User: My target is a PadR N-terminal domain-containing transcription regulator from Actinomycetes, possibly just one domain of the protein.

Target: MDVKTQQWLHGFLDFCLLGLIDAQRDYGRGLAERLARSGFGEIPGGTLYPALVRMERQGLIAASKEPSAAGPPRKYYETTAKGREAFHELVETWEQFKAAVEATVDGKAIPREAIARQATIRGGEATGREEAIRQDEPIGREGDWR

Starting 87-residue minibinder: SIASEYIRQLRSILRRAERRGELSPEDYRRAQELVEKLQELYDEAERRLAEEDDDGEDIEEAYEEFFDVIDPIQFIFKKGGLAVLAQ

Here is the predicted structure of the unmutated complex.
């Protein structure tokens, strides 16, 4: 895994772990295996375990020991009520962020009328509302603009 | 790693505080001792990760202790008006 992929994962690791634990409670090595199967490759233990401990200290996940027939008890994590709420908020934020990134990197242009309208309104508007800016059926939809 | 980044940041803050005289000699020495303890805990956690042990509990315990040691370091830093680690 190269340095750029590692940098991106650091920003999303807690979100990914919350999602995995919320879907099915698990222990550290099980979570590492599930992350690897999801396409992240091997996650270093020096990245994984401190994140789990931090999330537990923040009250997002809770641990319990489970008996093991083959060895010492395993420390399983499950989401708390706080963790589930945080995860649901992160899902919404991620969907908005993902859509914005995709629109930007695809080279999508903001419609010209929306840009001109935005510049005119900014002088008097505290917060934009959706009423007039978006979703109009302008020429831009039928024409190419790049 | 996350833990090695914490240690690096704490050492940087501590070096700056020494140059500027922002901590009492006793607080500086105590913070140094605690940072060395963090280094020991980090090295132990890395050693356990390198073993073929799949328990995981010993590794998690080492990192729990690691974060417990950070708290008194941050207390010393707050007393001196220094930066605190980002969460």
């Amino acid at each position: 895994m190269d340095v750029k992929t590692q940098q991106w994962l650091h920003g999303f690791l807690d979100f990914c772990l919350l999602g995995l634990i919320d879907a099915q409670r698990d222990y550290g090595r099980g979570l590492a295996e599930r992350l690897a199967r999801s396409g992240f490759g091997e996650i270093p233990g020096g990245t994984l375990y401190p994140a789990l401990v931090r999330m537990e200290r923040q009250g997002l996940i809770a641990a319990s020991k489970e008996p093991s027939a083959a060895g010492p008890p395993r420390k399983y994590y499950e989401t708390t009520a706080k963790g589930r709420e945080a995860f649901h908020e992160l899902v919404e934020t991620w969907e908005q962020f993902k859509a914005a990134v995709e629109a930007t990197v695809d080279g999508k242009a903001i419609p010209r009328e929306a840009i001109a309208r935005q510049a005119t309104i900014r002088g008097g508007e505290a917060t934009g509302r959706e009423e007039a800016i978006r979703q109009d059926e302008p020429i831009g939809r039928e024409g190419d603009w790049r | 790693s996350i833990a090695s980044e914490y240690i690096r940041q704490l050492r940087s803050i501590l070096r700056r505080a020494e140059r500027r005289g922002e901590l009492s000699p006793e607080d500086y020495r105590r913070a140094q001792e605690l940072v060395e303890k963090l280094q020991e805990l980090y090295d132990e956690a890395e050693r356990r990760l390198a073993e073929e042990d799949d328990d995981g509990e010993d590794i998690e315990e080492a990192y729990e202790e690691f974060f417990d040691v950070i708290d008194p370091i941050q207390f010393i830093f707050k007393k001196g008006g220094l930066a605190v680690l980002a969460q």

What does the site look like?

Expert: It is largely helical. The target presents G45, G46, Y49, P50 and V53, flanked by positively charged R29, R57, K65 and K75. The binder meets it mainly with helix 3. All structures and binding changes here are computed, not measured in a lab.

User: How do E57A, E60Y, Y63F and D68L together change binding?

Expert: They are predicted to erode it. Binder E57 and D68 form salt bridges with target K65 and R57, E60 hydrogen-bonds to target Y77, and Y63 rests against target Y49 and P50. The candidate cannot be placed reliably. Losing the salt bridges may matter, but no substitution can be singled out.

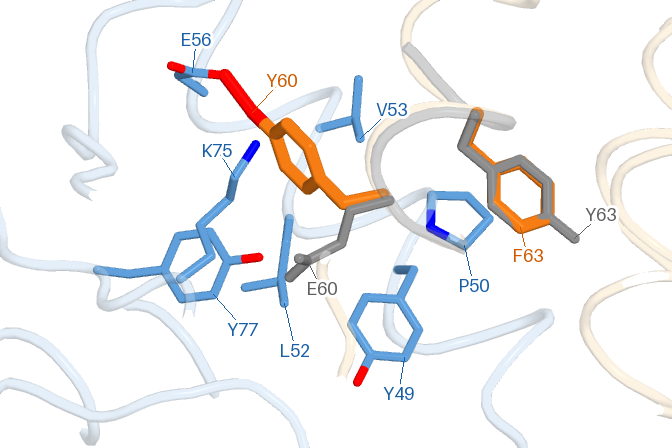
Binder E60Y and Y63F near target Y49, P50 and Y77, with old side chains gray, new ones orange and target residues blue. In every panel, a dashed line is a polar contact in that particular model; the discussion ignores those that don't recur across predictions.

User: What effect does S12A have on affinity?

Expert: No discernible effect is predicted. Neither serine nor alanine at this helix 1 position keeps in contact with the target, so the starting design stays.

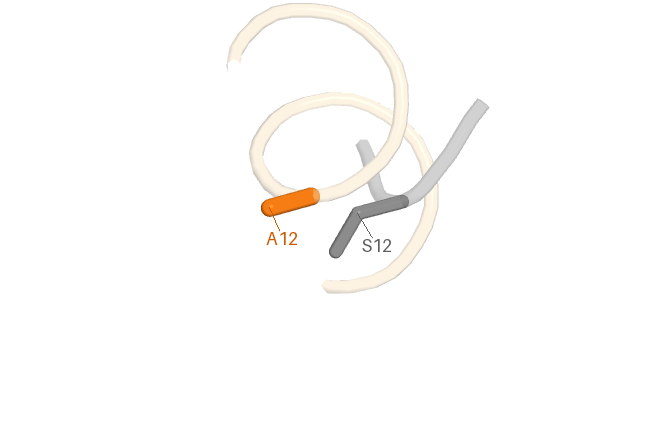
Binder S12A, with no target residue close enough to draw.

User: Would I regret ordering L49N, E57Y, E60D and E64M together?

Expert: Probably, as modelled binding gets worse. Binder L49, in helix 2, lies against target G45 and Y49, while E57, E60 and E64 reach target K65, Y77 and K75, respectively. No dependable pose emerges for the candidate. Removing acids that face lysines could contribute, though the effects cannot be separated.

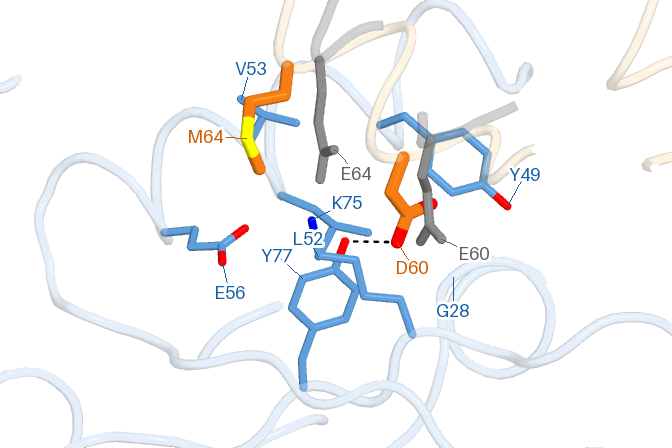
Binder E60D and E64M near target Y49, V53, K75 and Y77.

User: Does Q32K lose or gain affinity?

Expert: Neither, by prediction. Glutamine and lysine at this helix 2 position both lack lasting contact with the target.

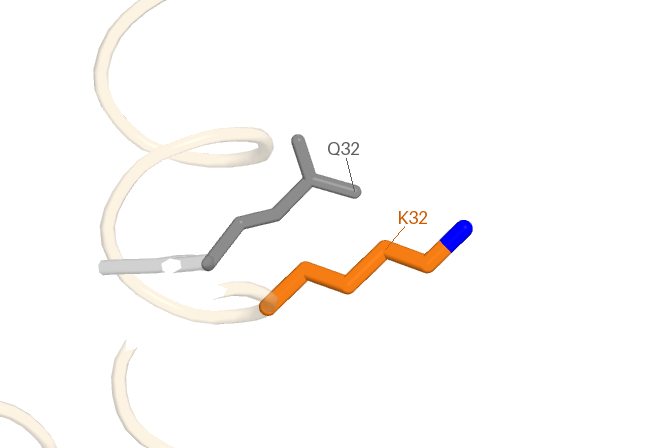
Binder Q32K, with no target residue within drawing range.

User: Any binding benefit from Y63L?

Expert: None, it is a predicted liability. Binder Y63 lies against the rings of target Y49 and P50, and with leucine the pose becomes uncertain. A flat aromatic face probably covers those rings better than a smaller, branched side chain.

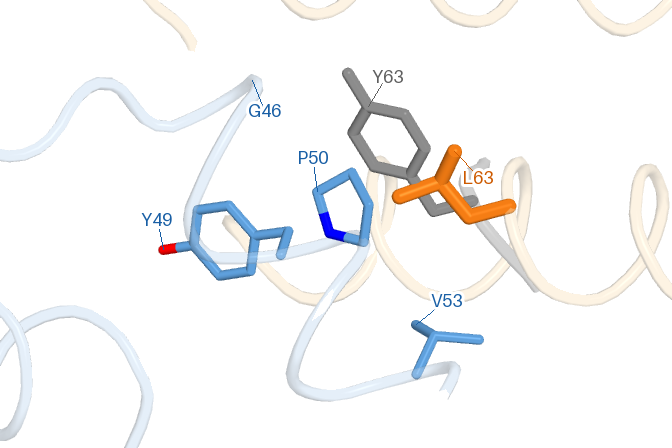
Binder Y63L beside target G46, Y49, P50 and V53.

User: How does L49E change binding?

Expert: It boosts predicted binding and becomes the best design so far. Glutamate trades leucine's contacts with target G45 and Y49 for a hydrogen bond to the G45 backbone. The pose shifts, and binder I2 settles against target T47, its backbone hydrogen-bonding to G46 and T47. Glycine leaves the backbone accessible, which may favor a polar partner.

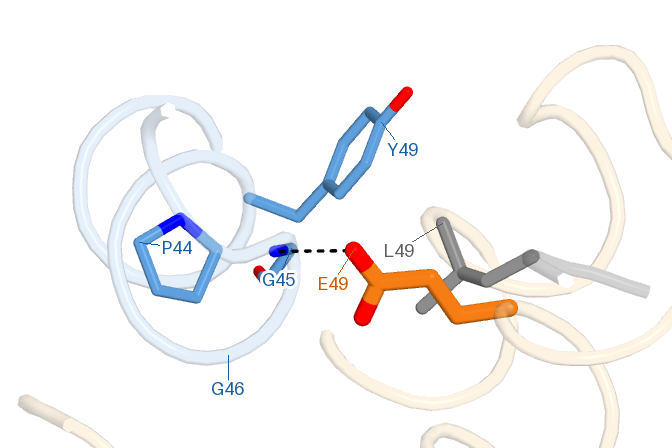
Binder L49E beside target P44, G45, G46 and Y49.

User: With that carried forward, what does A3R do to affinity?

Expert: Predicted affinity falls sharply. Binder A3, in helix 1, makes a backbone-to-backbone hydrogen bond with target G46, while the arginine candidate has no reliable placement. Such a close approach probably leaves little room for a long side chain.

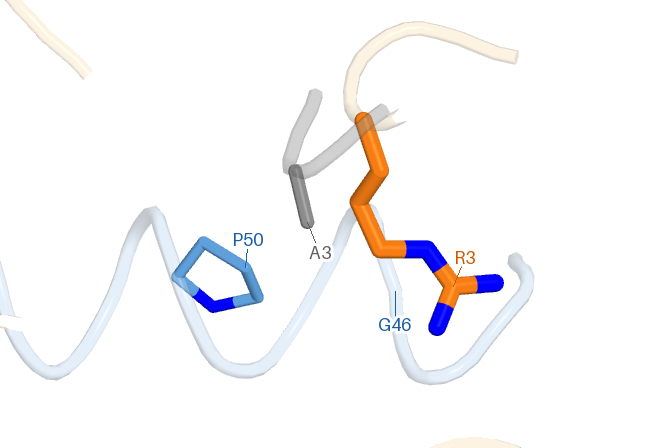
Binder A3R near target G46 and P50, with the variant laid onto the earlier design's pose.

User: Is E60L something I'd regret ordering?

Expert: No, modelled binding improves greatly, making this the best design so far. Leucine keeps glutamate's contacts with target Y49 and K75 but gives up Y77. Binder E57 loses its salt bridge to target K65 and touches R74, which also forms a salt bridge with binder D55. A nonpolar side chain probably suits the Y49 ring and avoids the cost of partly burying a charge.

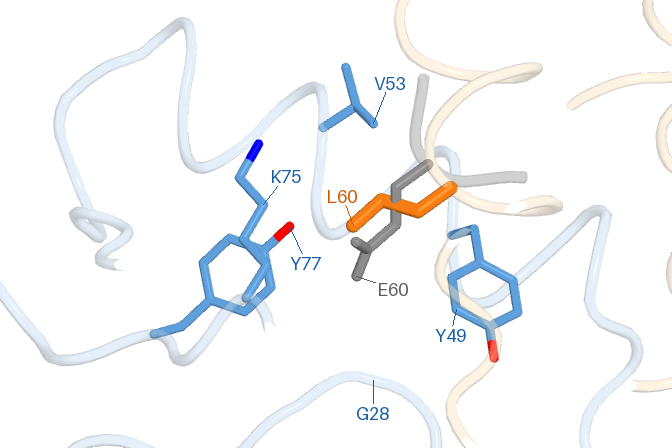
Binder E60L among target Y49, V53, K75 and Y77.

User: Does adding R16K, G56E, E57D and F67R lose or gain affinity?

Expert: It gains predicted affinity, so all four carry forward into the best design so far. Binder G56 only grazes target R29 and Y49, whereas glutamate nestles there, hydrogen-bonding to Y49 and the backbone of G28 and R29. Binder position 57 moves from target R74 and K75 to a salt bridge with K65. Binder F67 covers target P50, V53, R54 and R57, but arginine retains only R57, an awkward meeting of like charges. Binder position 16 stays out of contact.

The pose shifts too. Binder S1 reaches target P44 and binder E64 pairs with target R57, while hydrogen bonds from binder I2, Y6 and D54 to target G46, R54 and R29 disappear. G56E is a plausible contributor, but the gain belongs to the set.

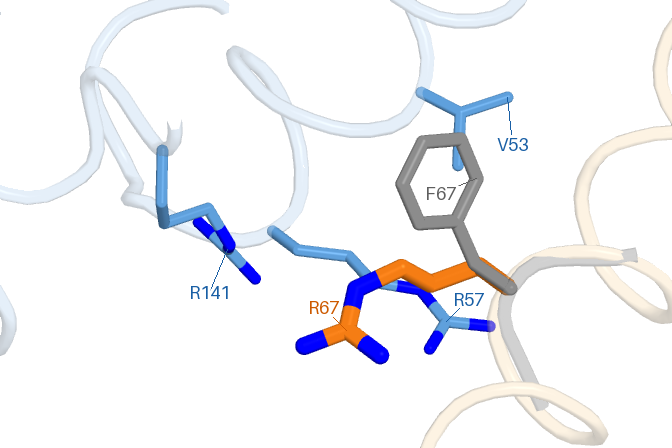
Binder F67R near target V53, R57 and R141, with the old binder laid onto the new pose.

User: Any benefit from Q32K on this background?

Expert: No benefit or harm is predicted, so it is left out. Binder position 32 still has no stable contact, and the salt bridge from binder E64 to target R57 drops away without evident cost.

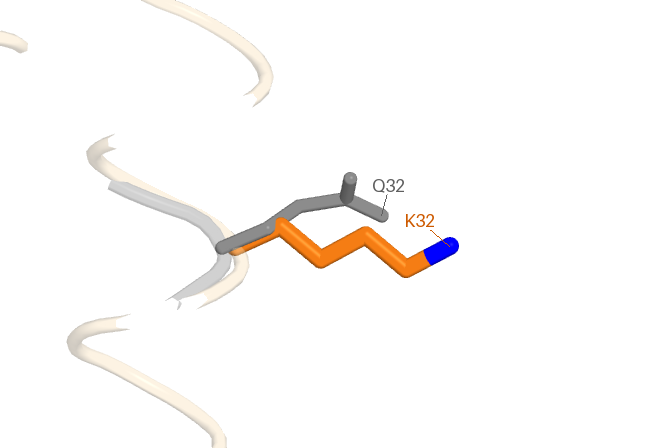
Binder Q32K on the updated design, with no target residue near enough to show.

User: How does Q39L change binding?

Expert: It badly erodes predicted binding, though neither side chain at this helix 2 position has lasting contact with the target. Binder S1 leaves target P44 and G46, and I2 loses its hydrogen bond to T47. Binder E49, Y63 and Q87 gain contacts with target G45, G46 and R54. The effect seems indirect, and the contacts don't reveal its cause.

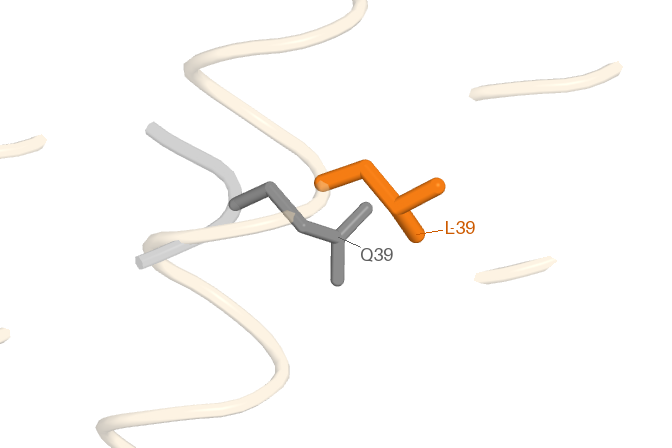
Binder Q39L, with no target residue close enough to draw.

User: What is the effect of L60W on affinity?

Expert: Predicted affinity drops steeply. Binder L60 sits against target Y49, and tryptophan leaves no trustworthy pose. Given leucine's advantage over glutamate, this spot seems to suit a nonpolar side chain of moderate size.

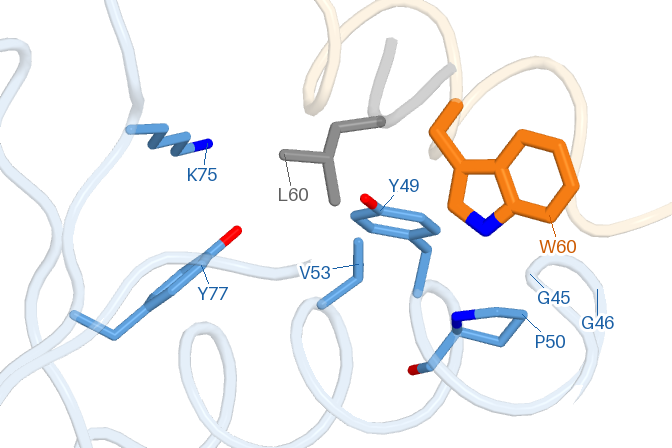
Binder L60W near target Y49, V53, K75 and Y77.

User: Would I regret ordering E64R?

Expert: Probably, since computed binding worsens. Like glutamate, arginine touches target V53 and keeps a backbone hydrogen bond with target R57. It turns repulsion from target E56 into a salt bridge, but loses the bridge to target R57 and approaches positive K75. Binder Y63 gains contact with target G46, while binder E56 loses its packing against target R29. The mostly positive surroundings may favor an acid.

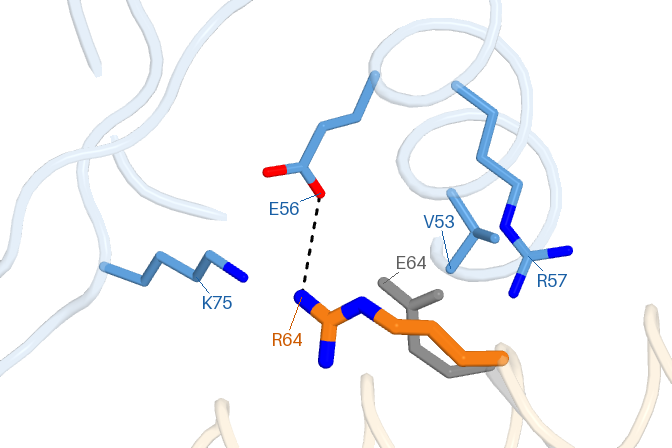
Binder E64R among target V53, E56, R57 and K75.

User: Does S4A lose or gain affinity against the best design so far?

Expert: Neither is expected. Although close to the binder's contacting N-terminal residues, position 4 has no persistent contact as serine or alanine.

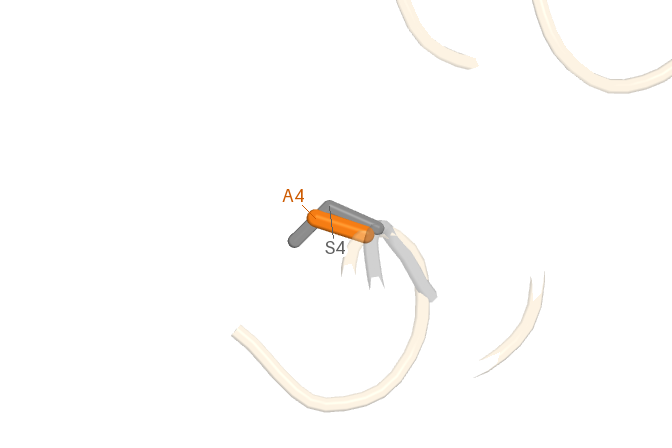
Binder S4A, with no target residue within drawing range.

User: Any binding benefit from E56L?

Expert: None, it is a severe predicted liability, and the pose becomes unreliable. Leucine cannot make binder E56's side-chain hydrogen bonds to target Y49 and the G28 and R29 backbone. That supports a real role for this glutamate, although it doesn't show how much of the earlier joint gain it supplies.

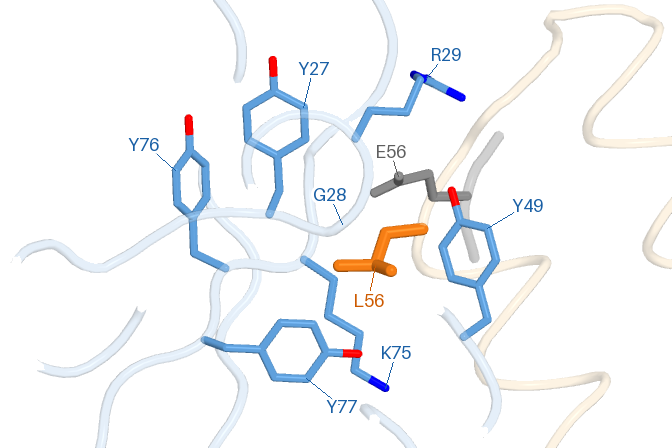
Binder E56L near target G28, R29 and Y49, with the variant laid onto the earlier design's pose.

User: How do D55E, Y63F, R67T and A86L together change binding?

Expert: They greatly weaken predicted binding, leaving no credible pose. Beforehand, the binder's loop residue D55 just brushes target P72, Y63 meets target Y49 and P50, R67 touches target R57, and A86 has no regular contact. Y63F appears in both this losing set and an earlier one, but never alone, so the hydroxyl's importance is unresolved.

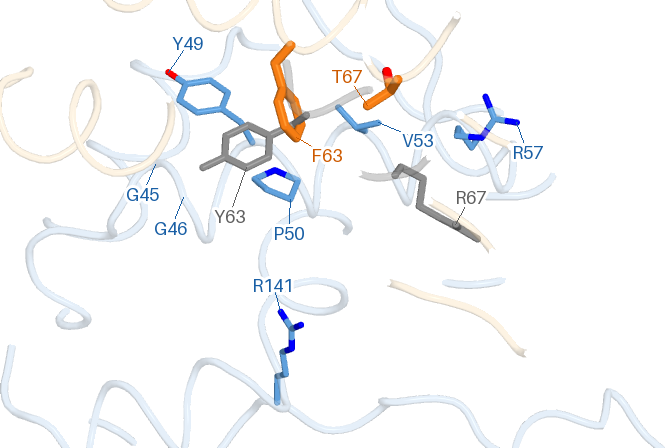
Binder Y63F and R67T near target Y49, P50, V53 and R57.

User: Which design is best overall?

Expert: The one carrying R16K, L49E, G56E, E57D, E60L and F67R. Its modelled interface is confident, and it is predicted to bind far better than the start.

Final sequence: SIASEYIRQLRSILRKAERRGELSPEDYRRAQELVEKLQELYDEAERREAEEDDDEDDILEAYEEFRDVIDPIQFIFKKGGLAVLAQ

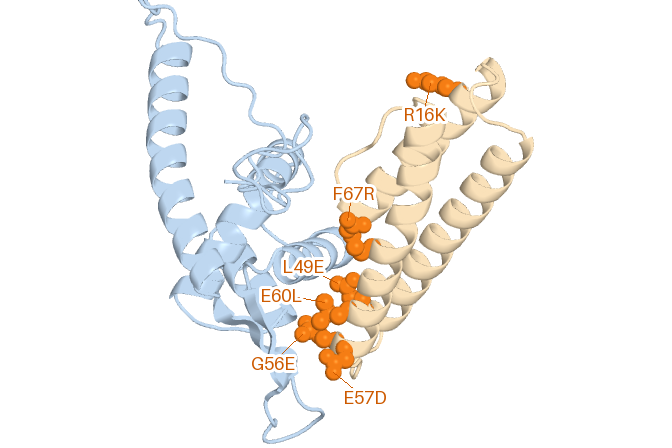
The final complex, with the target pale blue, the binder pale orange and side chains that differ from the start as orange spheres.

User: What does this target want from a binder?

Expert: The predictions favor nonpolar cover for target Y49 and P50, supplied by binder I59, a medium-sized L60 and an aromatic Y63. Beside that, they favor glutamates that hydrogen-bond to the target's backbone: binder E49 at G45, and binder E56 at G28 and R29. The binder's first three residues lie close around target G46, with small alanine preferred to arginine at position 3.

Acids line the rim, with binder D54 facing target R29, binder D57 facing target K65, and binder E64 and D68 facing target R57. Of these, only position 64 is tested alone, and the value of binder R67 is also uncertain.

The predictions argue against bulk at binder positions 3 and 60, leucine at 56 or 63, and arginine at 64. Substitutions at binder positions 4, 12 and 32 are neutral, but Q39L shows that a residue without target contacts can still matter.